# Designing a minibinder for an archaeal TrmB domain protein

The target was an archaeal protein containing the N-terminal domain of the transcription regulator TrmB. Its binding site combined a loop near the N-terminus, several nearby glutamates and a long helix bearing both nonpolar and charged side chains.

Target sequence: MRKGGAFCETYGKSIRNTVLEYLLENQALDFAVGDMAREVKISRPKAYEIIGELEKKGFVAKSRIIGKTQLYLLNKTNPRAKLLMKSFKECLRLVAEEHLDNHAHSAVQSSRAGLAYAKSI

The starting design, a three-helix minibinder of 68 residues: NKLLDKMYGIAKYYAERAKEEGSEEQTERRGRNALEQLIKDDDDEDFSEEEIAEMLEKFLKIYRALLQ

Structure prediction before any mutation:
């Protein structure tokens, strides 16, 4: 499994949460299950199993077929998917706040200098 | 200003993870995509596509600077 991002930071690292994080990070485009499996570093059988379960629950939907490959996308109209999307946004705000404020021991000077640079450009 | 602070914090978070994984380009894409979702779903403001593109470009500059 690939390293977790902001979603897995909050909810823990698991195969399911890693797949959910992939969906949340890639909301704009449909995806092939094989490409998702490769990016998150899980087996194709496991990826198809999880996507099948999420489809049954209405979190993802079939979009289009390219060649012989079925594509999927996050079902943004599903109320529970909307809760996940909102939670992902809050996870991002938490990691941003933590890394902006940073504990004094690790990066206080670096964070302040970086903010000055960001404001200058 | 608060959005710029969030952009910096997210850029720093993903830059640190890129150093841990050794996958600067993949992690850059993940961070960019994450910020895009945060911007588009902001309840307080509606940004034009041009404004979003400018913010994402600034994010990438910050991210790359943090990796130097």
């Amino acid at each position: 499994m690939r390293k977790g991002g902001a979603f897995c930071e909050t909810y823990g690292k698991s195969i399911r949460n890693t797949v959910l994080e992939y969906l949340l990070e890639n909301q704009a485009l449909d995806f092939a299950v094989g490409d998702m499996a490769r990016e998150v570093k899980i087996s194709r059988p496991k990826a198809y199993e999880i996507i099948g379960e999420l489809e049954k629950k209405g979190f993802v939907a079939k979009s289009r077929i390219i060649g012989k490959t079925q594509l999927y996308l996050l079902n943004k109209t599903n109320p529970r998917a909307k809760l996940l999307m909102k939670s992902f946004k809050e996870c991002l705000r938490l990691v941003a706040e933590e890394h902006l404020d940073n504990h004094a021991h690790s990066a206080v000077q670096s964070s302040r200098a970086g903010l000055a640079y960001a404001k200058s450009i | 200003n608060k959005l710029l602070d969030k952009m910096y914090g997210i850029a720093k978070y993903y830059a640190e993870r890129a150093k841990e994984e050794g996958s600067e380009e993949q992690t850059e894409r993940r961070g960019r995509n994450a910020l895009e979702q945060l911007i588009k779903d902001d309840d307080d403001e509606d940004f034009s596509e041009e404004e979003i593109a400018e913010m994402l470009e600034k994010f990438l500059k910050i991210y790359r600077a943090l990796l130097q």

Every structure and every effect on binding described here came from computation, with nothing measured at the bench. Each candidate was built from the working design, meaning the best one so far, and compared with it.

## The binder loop and the middle of helix 1

D43W, in the loop after binder helix 2, was predicted to be damaging. Neither side chain kept a steady contact with the target. Farther away, binder Y8 lost target G114 and L115, but nothing local explained the result.

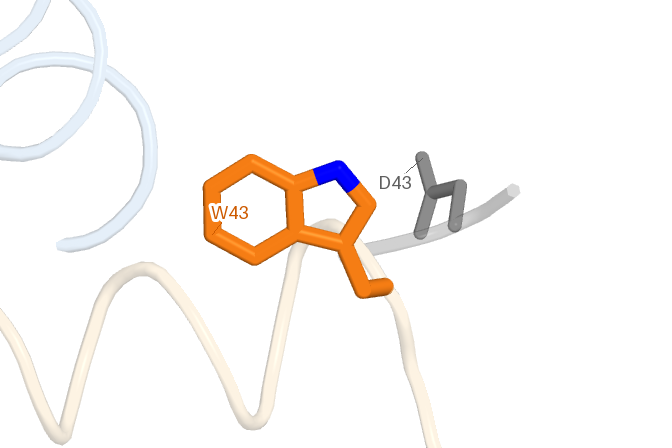
D43W is shown with the old binder laid onto the new pose, the old side chain gray and the new one orange; target residues, otherwise blue, are too distant to be drawn. Each close-up shows one of several predicted models, with close polar atoms joined by dashes; the discussion ignores those that don't recur across predictions.

G9L, in helix 1, was also predicted to be damaging. The glycine had only grazed the target's long helix. Leucine reached target A96, but binder I10 lost that residue, and binder D5 and Y8 lost target L100. The added bulk seemed to displace its neighbours.

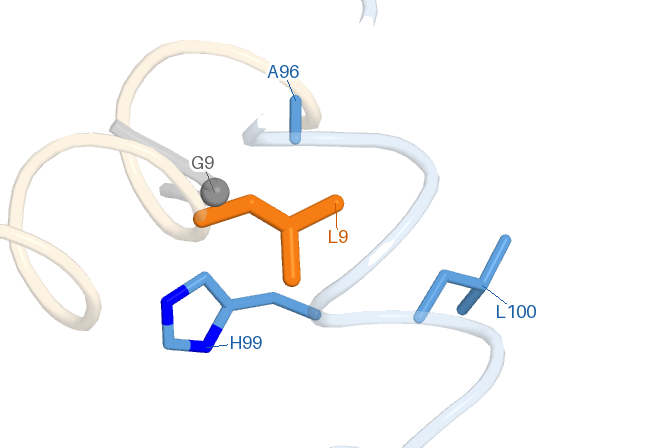
G9L is shown with target A96, H99 and L100.

The smaller substitution G9A was predicted to be damaging too. Alanine touched target A96 and L100, while binder Y8 again lost L100. Even a methyl group apparently disturbed the fit between the helices, and glycine stayed.

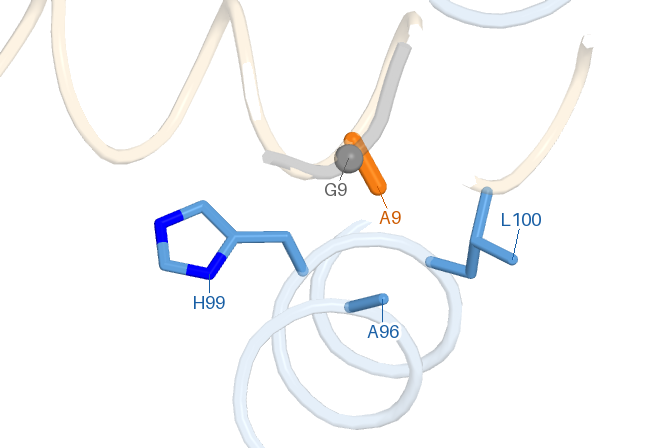
G9A is shown beside target A96, H99 and L100.

## Charged patches facing helices 1 and 2

R30N, in helix 2, was predicted to be severely damaging. Arginine had formed salt bridges with target E21 and E25 and a hydrogen bond to the backbone of target K3. The candidate could not be placed reliably on the target, but a short, neutral asparagine presumably could not replace that network.

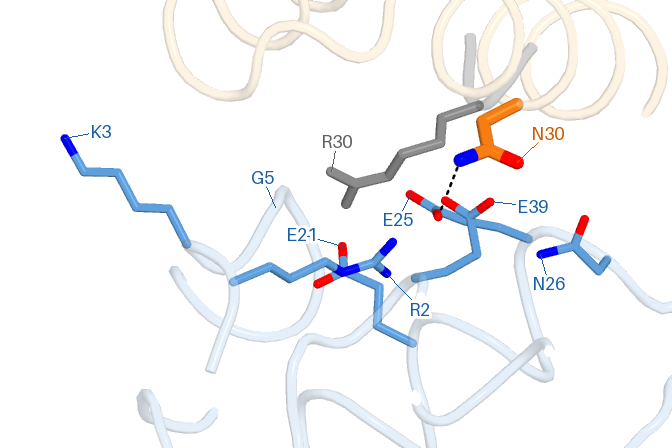
R30N is shown with target residues including R2, K3, E21 and E25.

K6Y, in helix 1, was predicted to be advantageous and entered the working design. Lysine had put a positive charge close to target R93. Tyrosine instead lay against target R93, A96 and E97 and hydrogen-bonded to E97, probably both relieving repulsion and improving the fit.

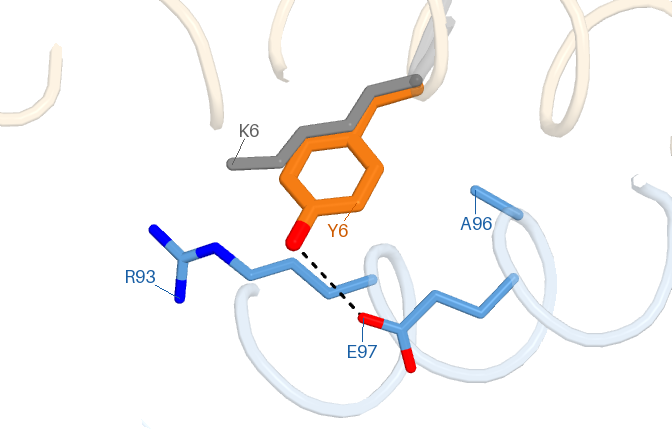
K6Y is shown with target R93, A96 and E97, the old binder laid onto the new pose.

The pair L4Q/R30W was predicted to be strongly damaging. Binder position 4 exchanged contact with target R112 for a faint touch on L115. Tryptophan lay against target R2 and E25 and hydrogen-bonded to E39, but the arginine's salt bridges were gone. Their loss was a plausible cause, although the substitutions were not tested separately.

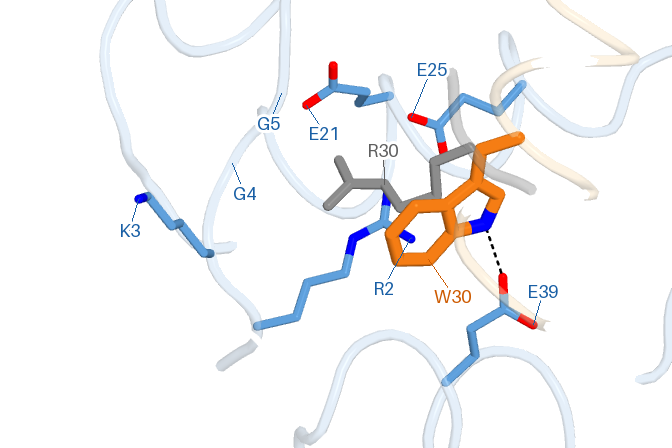
R30W is shown with target residues including R2, E21, E25 and E39.

## Helix 2 against the target's long helix

For A34I, the predicted effect was severely damaging. Alanine had rested on target L92, and isoleucine also reached E25 and F88. However, binder Q37 lost target F88, and binder Y6 lost target E97. The branched side chain may have been too bulky for this closely fitted spot.

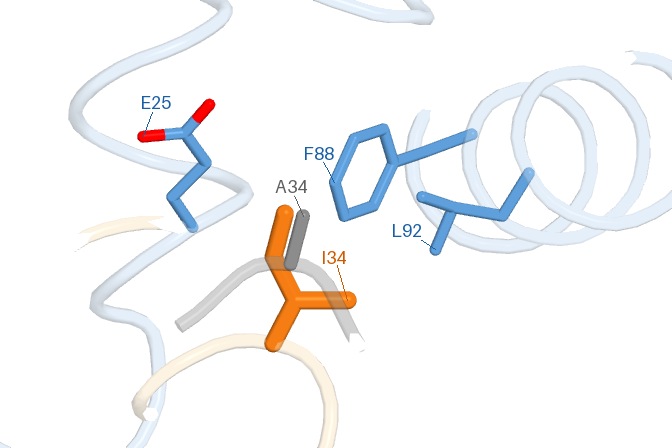
A34I is shown with target E25, F88 and L92.

Q37F was predicted to be advantageous and was carried forward. Glutamine had hydrogen-bonded to target Q27 and touched F88. With a shift in the pose, phenylalanine settled among target Q27, M85, F88, K89 and L92. Covering this largely nonpolar patch probably outweighed the lost hydrogen bond.

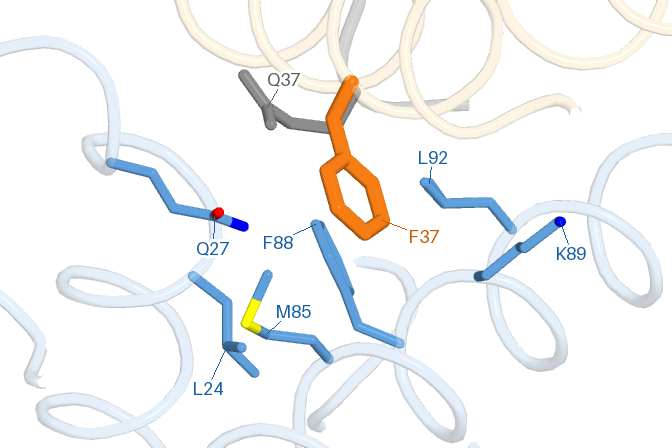
Q37F is shown with target L24, Q27, M85, F88, K89 and L92.

D41A, a turn farther along helix 2, was predicted to be advantageous and was kept as well. Aspartate had formed a salt bridge with target K89. Alanine simply leaned on that lysine while binder D43 took over the bridge, so the design may have kept the charge pairing with less crowding of acidic groups.

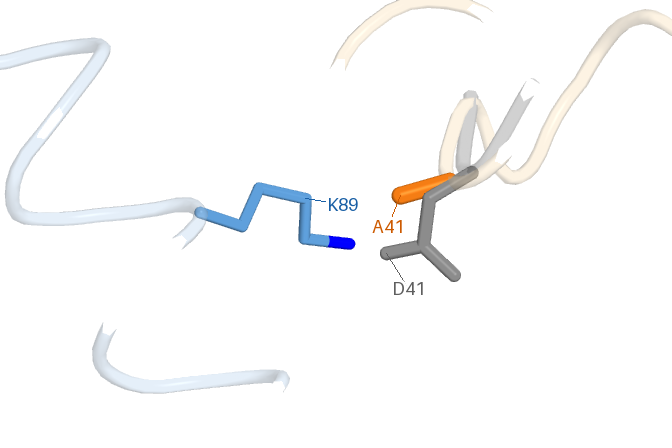
D41A is shown next to target K89.

## The aromatic positions of helices 1 and 2

Y6E/Y13T was predicted to be damaging. Binder E6 gained a salt bridge with target R93 but lacked the bond to E97. Binder Y13 had spanned target G5, A6, V95 and H99, whereas threonine kept only V95. Losing either ring could have been responsible.

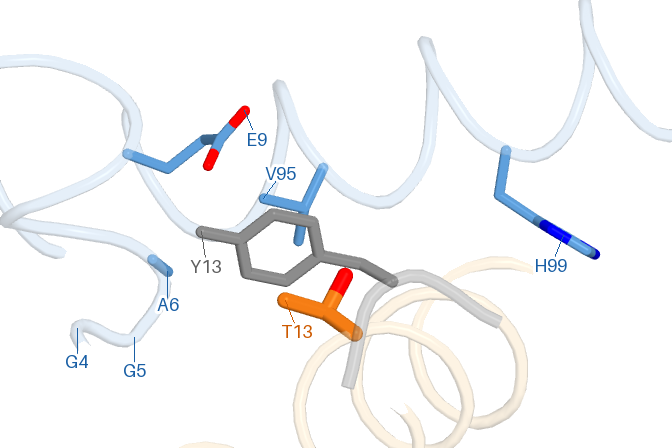
Y13T is shown with target G4, G5, A6, E9, V95 and H99.

Adding a hydroxyl through F37Y was predicted to be damaging. Tyrosine hydrogen-bonded to the backbone of target M85 but gave up phenylalanine's contact with target L92. Accommodating the polar group may have pulled the ring off its nonpolar seat.

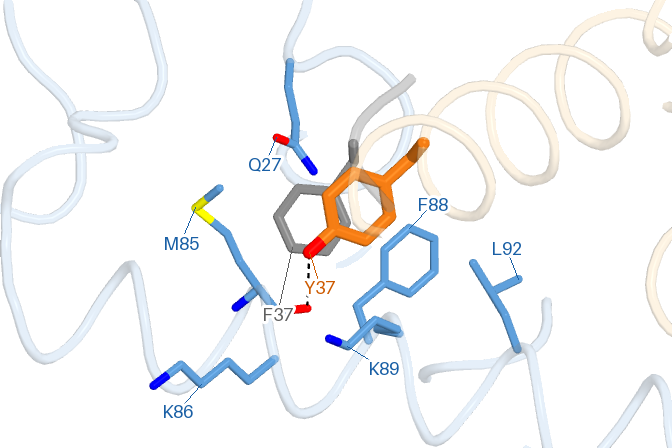
F37Y is shown with target residues including M85, F88, K89 and L92.

The candidate Y13S/L38Q was predicted to be highly damaging. Of the tyrosine's partners, serine retained only target H99, while position 38 moved from target K89 to L92. Binder Y6 also lost target E97. Both substitutions removed nonpolar surface, a likely cost that could not be assigned to either alone.

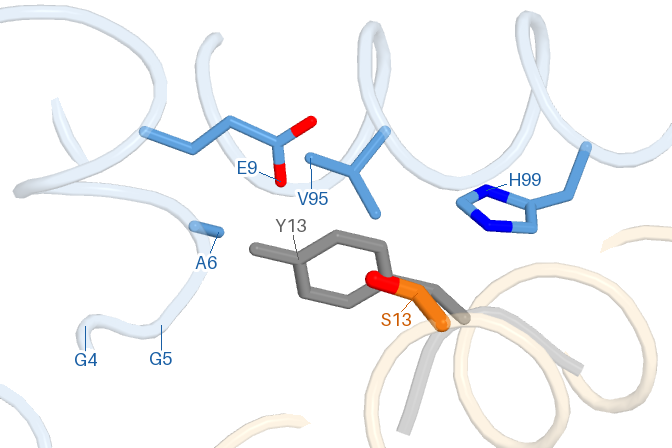
Y13S is shown with target G4, G5, A6, E9, V95 and H99.

## Along the length of helix 1

R17K was predicted to be tolerated, with essentially no change, and the working design kept arginine. That arginine had paired with target E9 and hydrogen-bonded to the backbone of G4, whereas lysine only brushed them. Arginine had also sat near the like charge of target K3, so lost attraction and relieved repulsion may have cancelled.

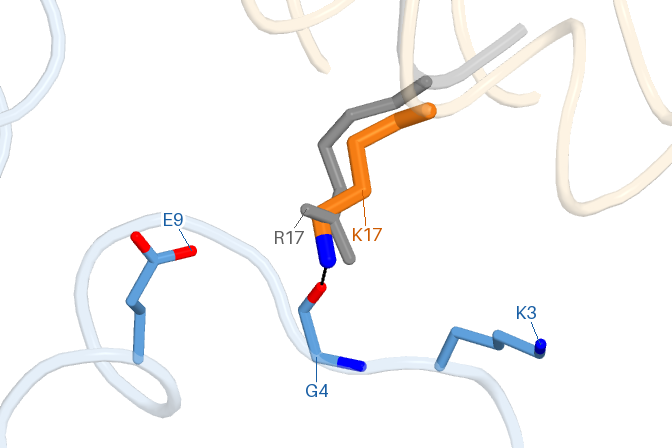
R17K is shown with target K3, G4 and E9.

L4A, near the start of helix 1, was predicted to be damaging. Leucine had only skimmed target L115, and alanine did no more with target I121. These marginal contacts did not explain the outcome.

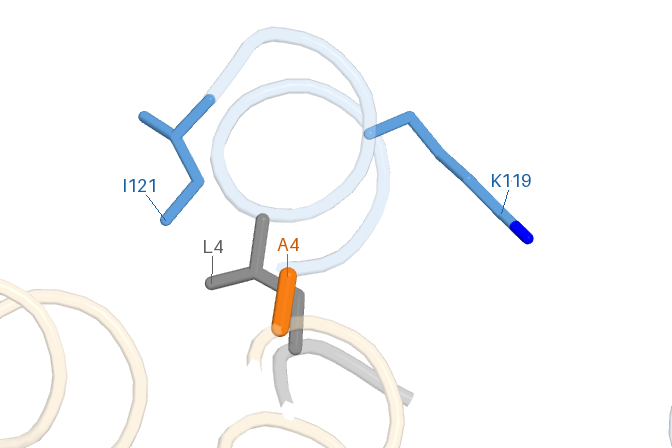
L4A is shown with target K119 and I121.

Y6F was likewise predicted to be damaging. Phenylalanine still lay against target R93, A96 and E97 but could not hydrogen-bond to E97, suggesting that the tyrosine hydroxyl contributed alongside the ring.

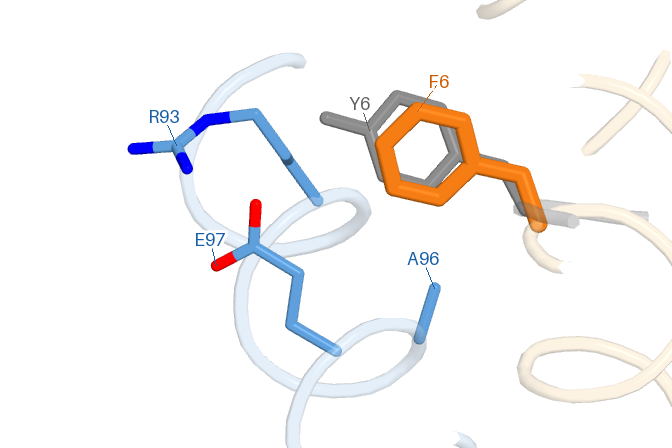
Y6F is shown with target R93, A96 and E97.

Enlarging the ring with Y6W was also predicted to be damaging. Tryptophan kept target R93 and A96 but lost E97 altogether. Every alternative to tyrosine at this position lacked the E97 hydrogen bond, which supported a role for it.

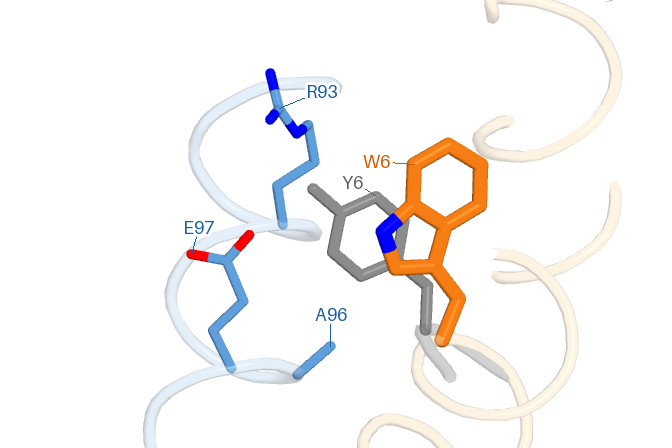
Y6W is shown beside target R93, A96 and E97.

At the far end of binder helix 1, E21S was predicted to be severely damaging. The glutamate had hydrogen-bonded to the backbone of target K3. Serine instead met target E39 in a shifted pose, and binder Y13 and E16 lost contacts with target H99. The longer side chain probably helped hold the helix in register with the target's loop.

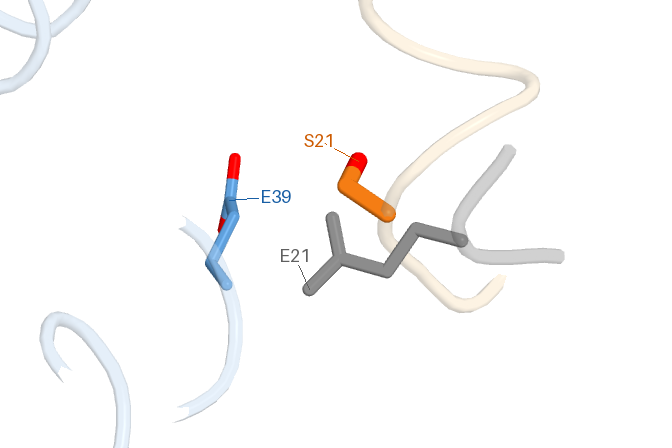
E21S is shown with target E39, the old binder laid onto the new pose.

## Between the target's N-terminal region and long helix

Y13F/L38F was predicted to be advantageous and became the working design. Binder F13 lacked tyrosine's hydrogen bond to the target G5 backbone but still nestled against G5, A6, V95 and H99, along with E9. Binder F38 extended the leucine's contact with target K89 to L92 and R93. Binder Y14 also gained hydrogen bonds to target E25 and the A6 backbone. Broader packing plausibly helped, though neither substitution could be credited separately.

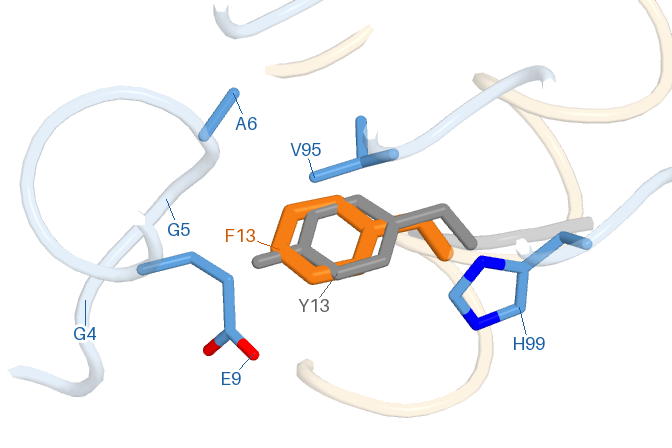
Y13F is shown with target G4, G5, A6, E9, V95 and H99.

R30V was predicted to be strongly damaging. Valine still touched target E25 but lost the salt bridges to target E21 and E25 and the bond to the K3 backbone. As with asparagine and tryptophan, the result suggested that this acidic patch needed a long, positively charged partner.

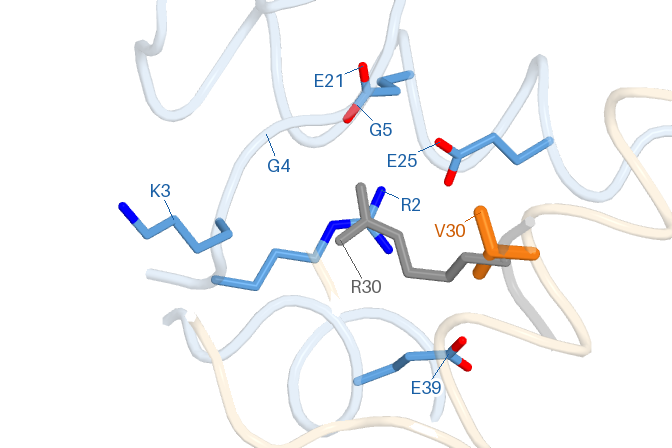
R30V is shown with target residues including R2, K3, E21 and E25.

## The whole interface

The best design carried K6Y/Y13F/Q37F/L38F/D41A. Its interface was modelled with confidence, and it was predicted to bind far better than the starting design.

Final sequence: NKLLDYMYGIAKFYAERAKEEGSEEQTERRGRNALEFFIKADDDEDFSEEEIAEMLEKFLKIYRALLQ

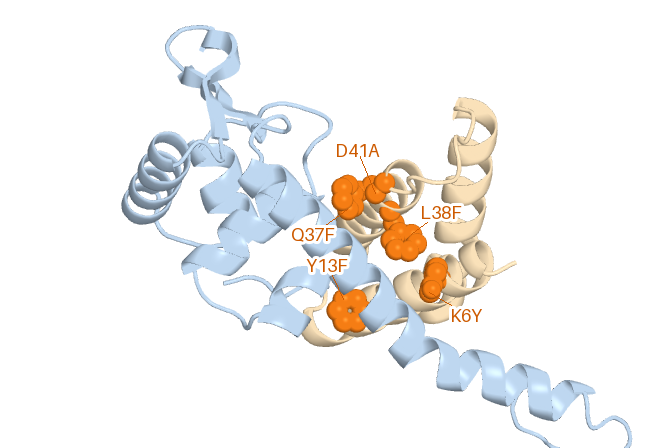
The final complex is shown with the target pale blue, the binder pale orange and the side chains that differ from the start as orange spheres.

The predictions favored aromatic side chains along the target's long helix. Binder position 6 did best with tyrosine, whose hydroxyl reached target E97, and position 37 with phenylalanine against target M85, F88 and L92. Phenylalanines at binder positions 13 and 38 were favored as a pair. Around these rings, small residues were preferred: glycine at 9 and alanine at 34 and 41.

Toward the target's N-terminus, the predictions favored long polar side chains, above all binder R30 against target E21 and E25, and binder E21 against the backbone of target K3. Binder position 17 accepted either arginine or lysine. The binder changes to avoid were replacing R30, shortening E21 or L4, adding bulk at 9, 34 or 43, adding a hydroxyl at 37 and, on the evidence of paired substitutions only, putting a small polar residue at 13.